A leucine near the C-terminal end of the target stood out in this site, because the starting nanobody met it with framework and CDR3 side chains at once. The target was a sequence annotated as inositol monophosphatase from Sphingomonadaceae, possibly a single domain of it. None of these nanobodies was made or assayed, and every structure and outcome is a computed prediction.

Target sequence: MSKIHLVFGGRVKDPRGLDFEDLGQIDVVGFFADYKAAEKAWRGAAQRTVDDAEMKYVVVHLHKLLEPELG

Starting nanobody: QVQLQESGGGSVQAGGSLTLSCAASGYLEDLLLMGWFRQAPGKENEGVAAIIPASGRATYADSVKGRFTISRDNAKDTVYLRMNSLKPEDTAIYYCASLHIDPRSPRVPYYWGQGTQVTVSS

Co-folded model of the target and the binder:
């Protein structure tokens, strides 16, 4: 079952979490139905900012479908 | 606690337009993003559009680019989805969602509305 994957990132105050410094500066990369596509986008964004230790990108899996398993 | 109220759904003929609204209320201090998602009968959920209220930056699914526009009115804590050039395949239940930052956790808390039906007939 595919899930909705959202990739976004920004500068964090504390690398142990998602304490973004400025929500107005969040970089929204996009939605992906395919985990491989989302991972590729995430890795690309992380690589482009590798020299900025405070930039953090994440993939969020959105599970709206709290419905029964597909049969 | 966050509440999301969708409105604006309905039936239109192909080629028509509709605008959906989603008003957010409750504790919005940690609001990161609001967006629209849809599910058609027998199909997978898909993301449609999202906006960062703090900046107005938006992203769209490829299937709706050039036809749909997401916007926000921060004074009303409301986002809109203007849907033009509607096609029968846009028929779905459209759900508003809000995503939030929880500084105590690496998870992204999120809330869903109840959904609003959009039906596009040929």
């Amino acid at each position: 079952m595919s899930k909705i994957h959202l990739v976004f990132g920004g500068r964090v105050k504390d690398p142990r979490g998602l304490d973004f410094e400025d929500l107005g500066q969040i970089d929204v990369v996009g939605f992906f139905a395919d985990y491989k596509a989302a991972e590729k986008a995430w890795r690309g964004a992380a690589q482009r900012t590798v020299d900025d230790a405070e930039m953090k990108y994440v993939v969020v899996h959105l599970h709206k479908l709290l419905e029964p398993e597909l049969g | 606690q966050v509440q999301l109220q969708e409105s604006g759904g309905g039936s239109v003929q192909a080629g028509g337009s509709l605008t959906l609204s989603c008003a957010a209320s409750g504790y919005l201090e940690d609001l990161l993003l609001m967006g629209w998602f849809r599910q058609a009968p027998g199909k997978e959920n898909e993301g449609v559009a999202a906006i960062i209220p703090a900046s107005g930056r938006a992203t769209y699914a490829d299937s709706v680019k050039g036809r749909f526009t997401i916007s926000r009115d921060n004074a009303k804590d409301t986002v809109y989805l203007r849907m033009n050039s509607l096609k029968p395949e846009d028929t779905a239940i459209y759900y508003c969602a809000s995503l939030h930052i929880d500084p105590r956790s690496p998870r992204v808390p999120y809330y869903w509305g109840q959904g609003t039906q959009v039906t596009v007939s040929s």

Numbering runs sequentially along each chain rather than by an antibody scheme. That leucine was the target's Leu62, in a helix beside a hydrophobic strand surface formed by Leu6, Phe8, Val28, Phe31 and Val60. Target loops added Leu18, Phe20, Leu23 and Ile26. All mutations were in the nanobody, and each step was made on and compared with the current lead, initially the starting design.

Step 1 made L32V and L33Y in CDR1. Leu32 had rested against the target's Phe8 and Ile26, and Leu33 against its Leu6. The variant scored far below the lead. The model could not place it reliably, so there were no new contacts to read. A shorter side chain beside a bulkier one may have spoiled the fit against the strands.

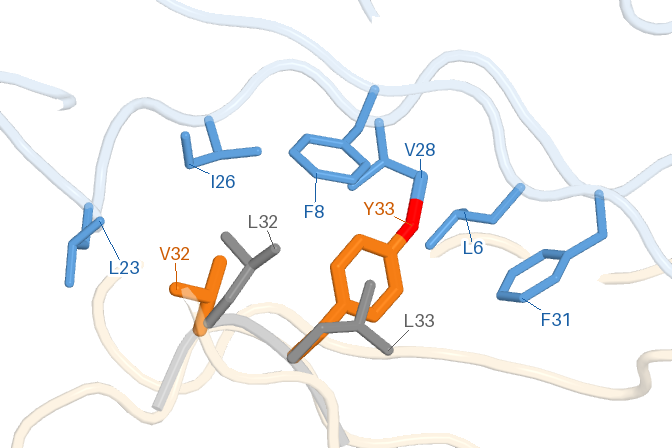
L32V and L33Y near target Leu6, Phe8 and Ile26, with old side chains in gray, new ones in orange and target residues in blue. These views use one predicted model apiece and draw its polar contacts as dashes; a bond that most other predictions lack is treated as absent in the text.

Step 2 combined L33I, I52L and Y110F. Leu33 had touched the target's Leu6, and Ile52 its Ile26 and Val28, while Tyr110 lay on Leu62 and hydrogen-bonded to the His63 backbone. The modelled interaction got weaker, and the pose was uncertain. All three changes looked conservative, so neither chemistry nor contacts singled out a cause.

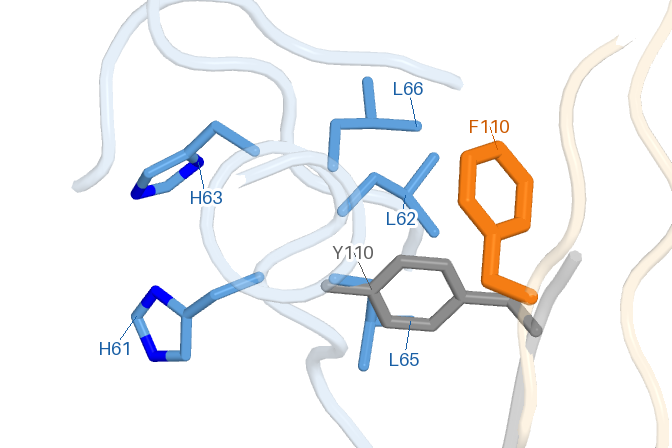
Y110F beside target His61, Leu62 and His63.

Step 3 introduced R57Q and I101Q. Arg57 had only grazed the target's Ile26 and Asp27, whereas Ile101 sat against its Leu18 and Phe20. The pair was predicted to be tolerated, with no real change, and was not kept. Gln57 stayed peripheral. Gln101 retained those neighbours, reached Asp19 and hydrogen-bonded to the Phe20 backbone, which perhaps offset the cost of a polar group on a greasy patch.

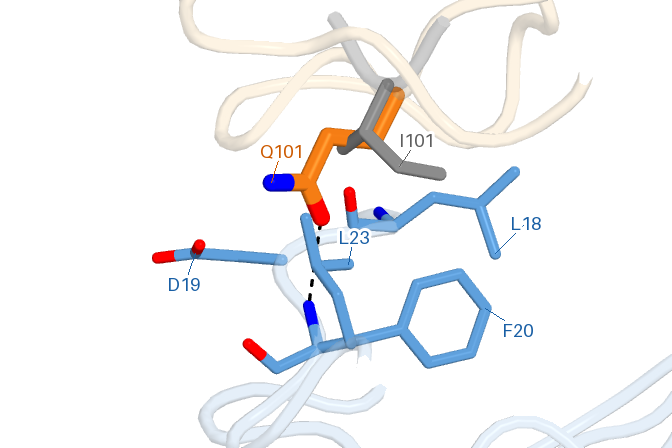
I101Q with target Leu18, Asp19 and Phe20.

In step 4, L32F and T59L enlarged two side chains. Leu32 had contacted the target's Phe8 and Ile26, and Thr59 its Val28 and Phe31. The mutations were expected to reduce affinity. No dependable pose emerged, leaving crowding at either position as only a guess.

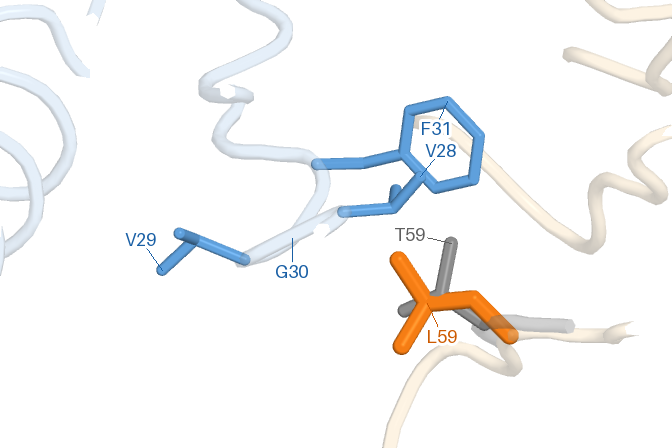
T59L near target Val28 and Phe31.

Step 5 brought S55L, V108I and Y110F. Ser55 had adjoined the target's Gly24, Val108 its Phe8 and Val60, and Tyr110 its Leu62 and His63 backbone. By the model, this variant was less likely to bind, and its placement was again unresolved. Y110F had now appeared in two setbacks, though never alone.

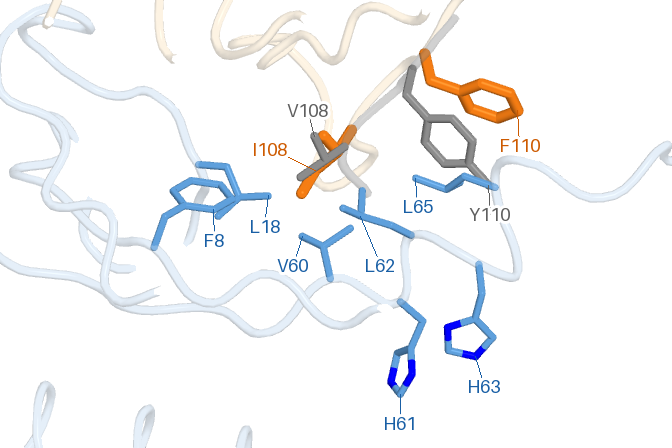
V108I and Y110F near target Phe8, Val60, Leu62 and His63.

Step 6 paired I52N with S105E. Ile52 had covered the target's Ile26 and Val28, and Ser105 had brushed its Leu18. The variant scored about level with the lead, which stayed. Asn52 gave up the packing but hydrogen-bonded to the target's Leu23 backbone, possibly an even trade, while Glu105 found no lasting partner.

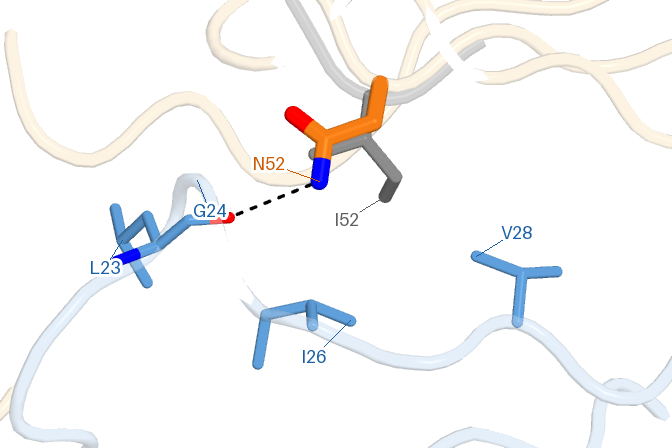
I52N among target Leu23, Gly24, Ile26 and Val28.

Step 7 made L33R and L99I, replacing leucines that touched the target's Leu6 and Leu62, respectively. This was predicted to be severely damaging, and the model settled on no trustworthy arrangement. Arg33 was the chemical suspect, since burying a charge against hydrophobic strands is usually costly.

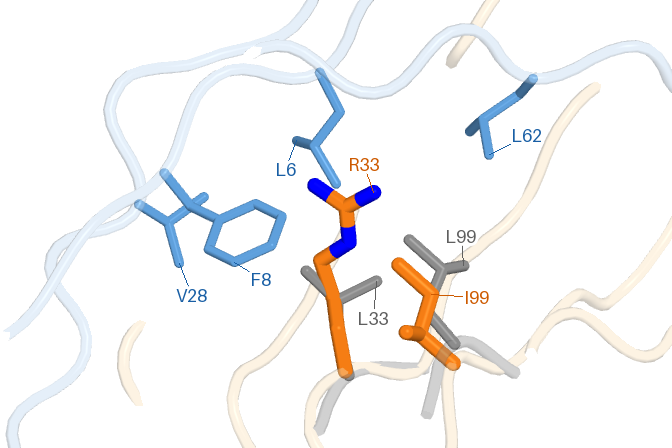
L33R and L99I near target Leu6, Phe8, Val28 and Leu62, with the variant laid onto the earlier design's pose.

Step 8 combined L99I with P106N. Leu99 had leaned on the target's Leu62, and Pro106 had skimmed its Leu18. The modelled interaction got stronger, and this became the current lead. Ile99 now met the target's Leu6, which the nanobody's Leu33 released. Asn106 lay against the target's Gly17 and hydrogen-bonded to its Leu18 backbone, a partnership that proline cannot offer and a plausible source of the gain. Since Ile99 was acceptable here, Arg33 looked more responsible for step 7.

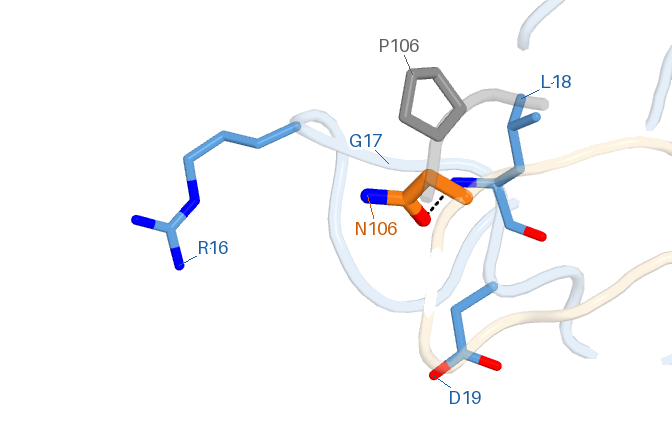
P106N beside target Arg16, Gly17, Leu18 and Asp19.

Step 9 made I52L and A58T in CDR2. Ile52 had contacted the target's Ile26 and Val28, while Ala58 had no consistent partner. The pair was expected to enhance affinity and was carried forward. Leu52 kept the same neighbours, and Thr58 stayed clear of the target. Elsewhere, the nanobody's Leu33, Glu44 and Ala54 gained packing on the target's Phe31, Ala33 and Leu23, respectively, although Ser55 lost a hydrogen bond. A subtle reseating may have helped, but neither mutation could be credited alone.

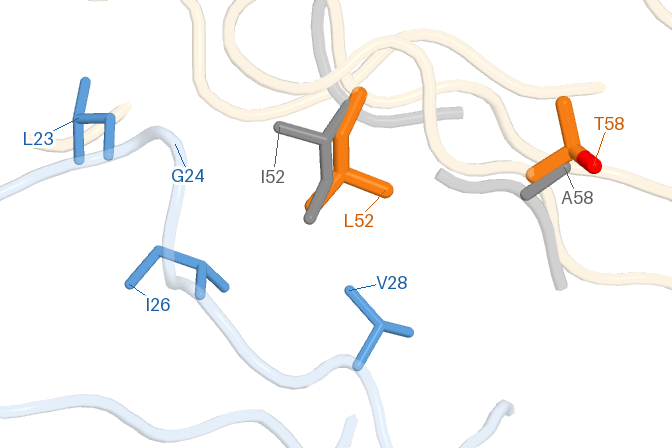
I52L and A58T, with target Leu23, Ile26 and Val28.

Step 10 introduced S55Q and I99W. Ser55 had sat against the target's Gly24, and Ile99 now bridged its Leu6 and Leu62. The variant scored far below the lead, and the pose shifted. Gln55 formed hydrogen bonds to the target's Gly24 and Ile26 backbone, but Trp99 lost Leu6, and Asn106 came off Gly17. The large indole may have pushed the nanobody aside, at a cost that extra hydrogen bonds could not repay.

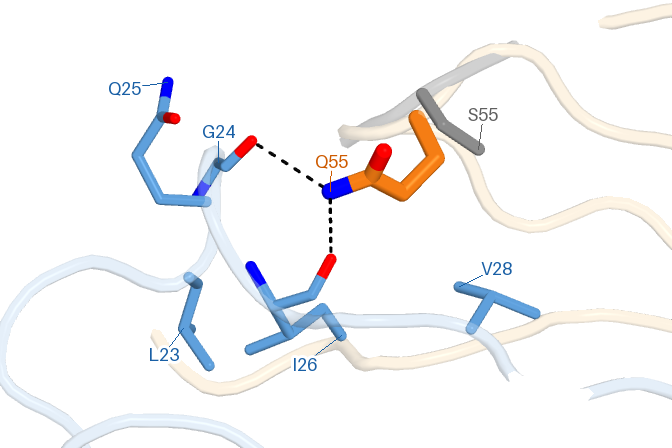
S55Q near target Gly24, Ile26 and Val28, with the old binder laid onto the new pose.

Step 11 tried L32N and L52T. Both leucines had touched the target's Ile26, with Leu32 also reaching Phe8 and Leu52 reaching Val28. The modelled interaction got much weaker. Asn32 kept only Ile26 and Thr52 only Val28, and the nanobody's Ala54 and Ser55 lost their packing. Two more polar side chains probably left this hydrophobic patch poorly covered.

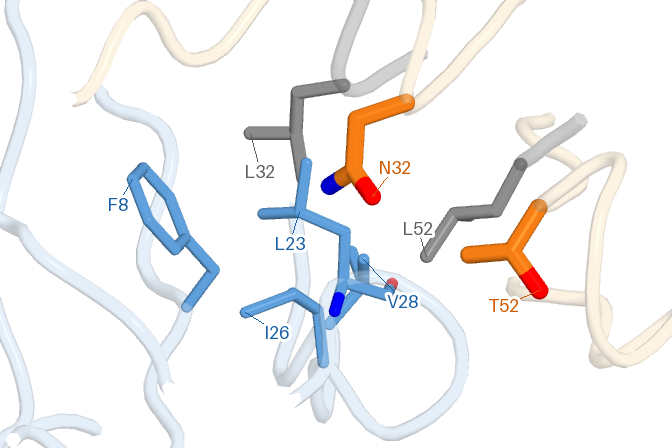
L32N and L52T with target Phe8, Ile26 and Val28.

Step 12 changed the same two leucines, seated on the target's Phe8, Ile26 and Val28, through L32I and L52H. By the model, the result was less likely to bind. Ile32 held Phe8 but traded Ile26 for Leu23. His52 left Val28 and hydrogen-bonded to the Leu23 backbone. Asn52 had made such a bond without a net penalty, so the ring's shape or the altered branching at position 32 was a likelier cause than polarity alone.

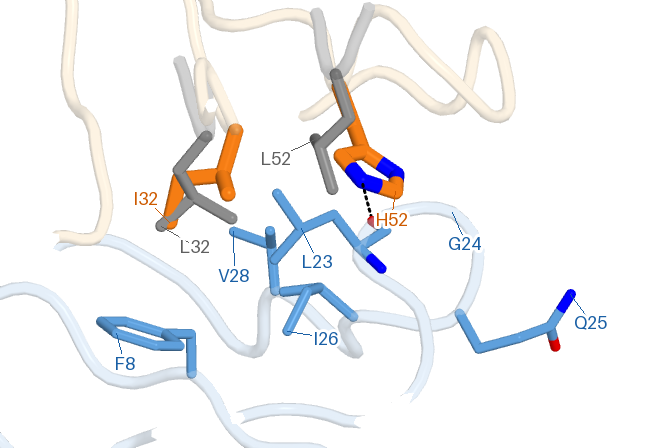
L32I and L52H among target Phe8, Leu23, Ile26 and Val28.

Step 13 made P103T, P109I and Y110V in CDR3. Pro103 had touched the target's Asp19, and Pro109 had no regular contact. Tyr110 lay on the target's Leu62 and His63, with hydrogen bonds to the His61 and His63 backbone. The set was predicted to be advantageous and became the current lead. Thr103 made only glancing contact, Ile109 none that persisted, and Val110 kept just Leu62. In the framework, Phe37 gained Leu62, and Gln39 and Asn45 gained hydrogen bonds to the target's Ser2 backbone. The smaller valine or the removal of prolines may have let the framework settle closer. Tyrosine's hydrogen bonds were evidently dispensable in this setting.

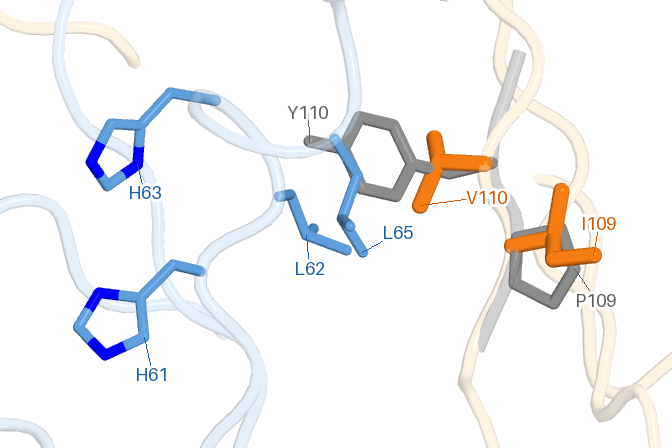
P109I and Y110V near target His61, Leu62 and His63.

Step 14 paired L31H with R107S. Leu31 had only brushed the target's Leu23, and Arg107 its Leu18. The pair was expected to reduce affinity sharply. The replacements made equally faint contacts, so the local picture did not explain the drop. Farther away, Gln39 and Asn45 lost their bonds to the target's Ser2 backbone, and Glu44 left its Ala33.

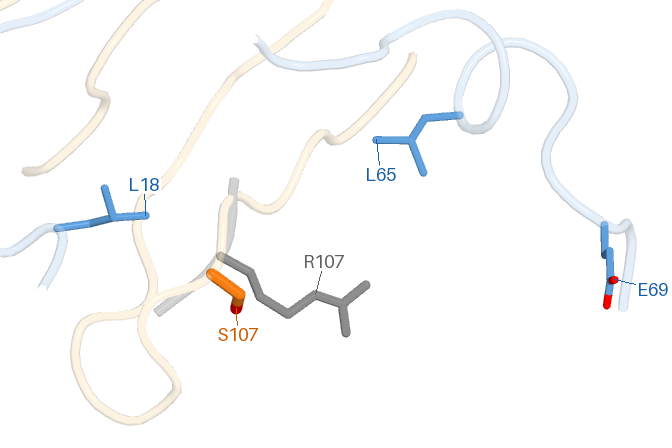
R107S with target Leu18, Leu65 and Glu69.

Step 15 combined L31H and R107S, at those same fringe positions, with H100Y, where His100 had no stable target contact. The variant scored far below the lead. Tyr100 found no partner either, and the same framework contacts disappeared, so the tyrosine offered no apparent rescue.

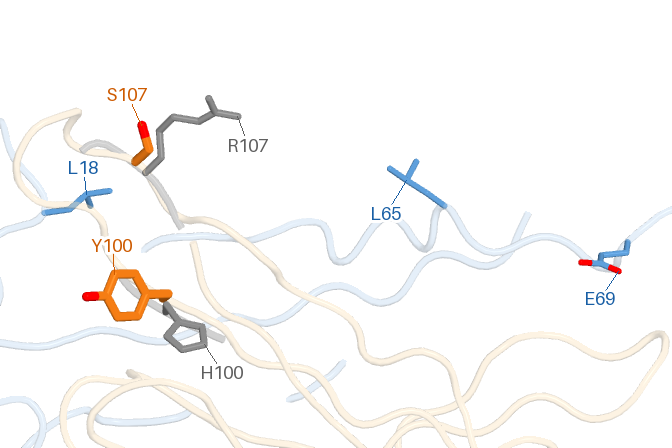
H100Y and R107S near target Leu18, Leu65 and Glu69.

Step 16 made D30N and R107S. Asp30 had grazed the target's Leu23, as Arg107 had its Leu18. This was predicted to be damaging, though less so than the previous two steps. Local contacts stayed marginal, but the Ser2 backbone bonds again vanished. R107S was common to all three variants, suggesting that arginine supported the loop's shape or complemented nearby acidic target residues. L31H may have added its own penalty in the earlier two.

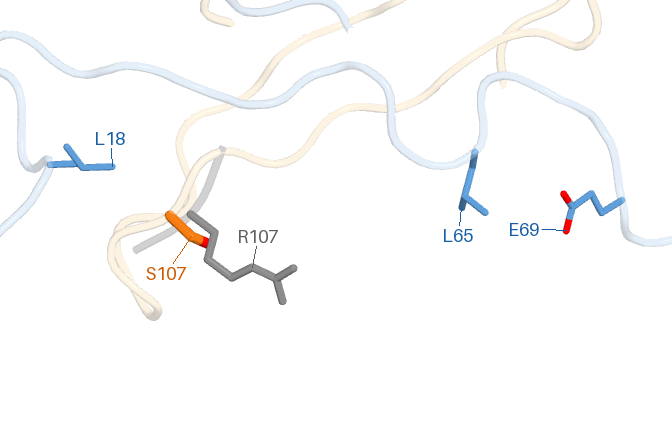
R107S shown against target Leu18, Leu65 and Glu69.

Step 17 introduced S55G and I101M. Ser55 had rested on the target's Gly24, and Ile101 by now contacted its Phe8, Leu18 and Phe20. The modelled interaction got far weaker. Gly55 scarcely reached Gly24, and Met101 lost Phe8. Glycine may have loosened CDR2, or methionine may have fitted poorly. Since glutamine at 101 had been tolerated in an earlier lead, isoleucine could not be called essential.

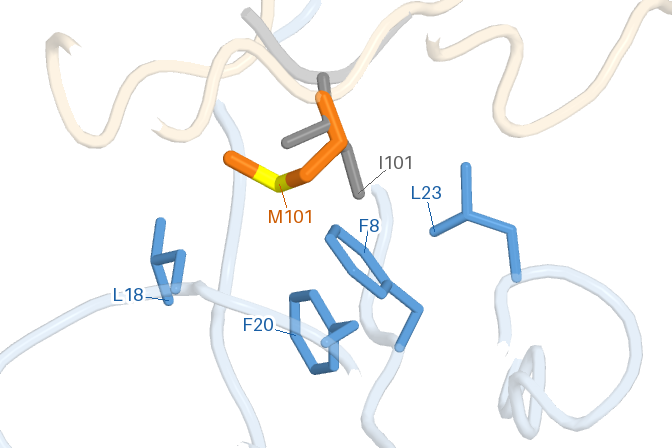
I101M among target Phe8, Leu18, Phe20 and Leu23.

The best design overall came from step 13 and carried I52L, A58T, L99I, P103T, P106N, P109I and Y110V. It scored far above the start, although its predicted interface was only moderately confident.

Final nanobody: QVQLQESGGGSVQAGGSLTLSCAASGYLEDLLLMGWFRQAPGKENEGVAAILPASGRTTYADSVKGRFTISRDNAKDTVYLRMNSLKPEDTAIYYCASIHIDTRSNRVIVYWGQGTQVTVSS

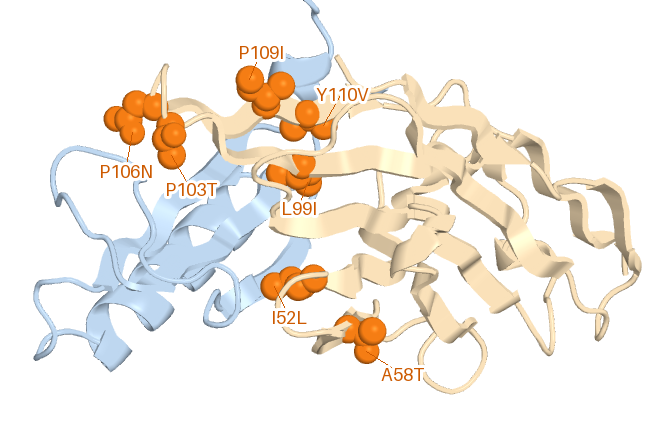
The whole final complex, with the target in pale blue, the binder in pale orange and side chains that differ from the start as orange spheres.

For this target, the predictions favored medium-sized aliphatic side chains over the hydrophobic centre. The nanobody's Leu32 and Leu52 covered the target's Phe8, Ile26 and Val28, and its Leu33 met Phe31. In CDR3, Ile99 spanned the target's Leu6 and Leu62, Ile101 met Phe8, Leu18 and Phe20, Val108 met Phe8 and Val60, and Val110 rested on Leu62. The framework's aromatic Phe37 and Trp112 enclosed the target's Ile4 and Leu62.

Polar groups were favored at the rim, where target backbone was available: Asn106 at Leu18, and Gln39 and Asn45 at Ser2. The predictions also favored keeping the small Ser55 beside the target's Gly24, and retaining Leu31 and Arg107 despite their slight contacts. They argued against replacing Leu32, putting charge or bulk at 33, or placing tryptophan at 99. Because every mutation was tried in company, these preferences remain inferences from combinations.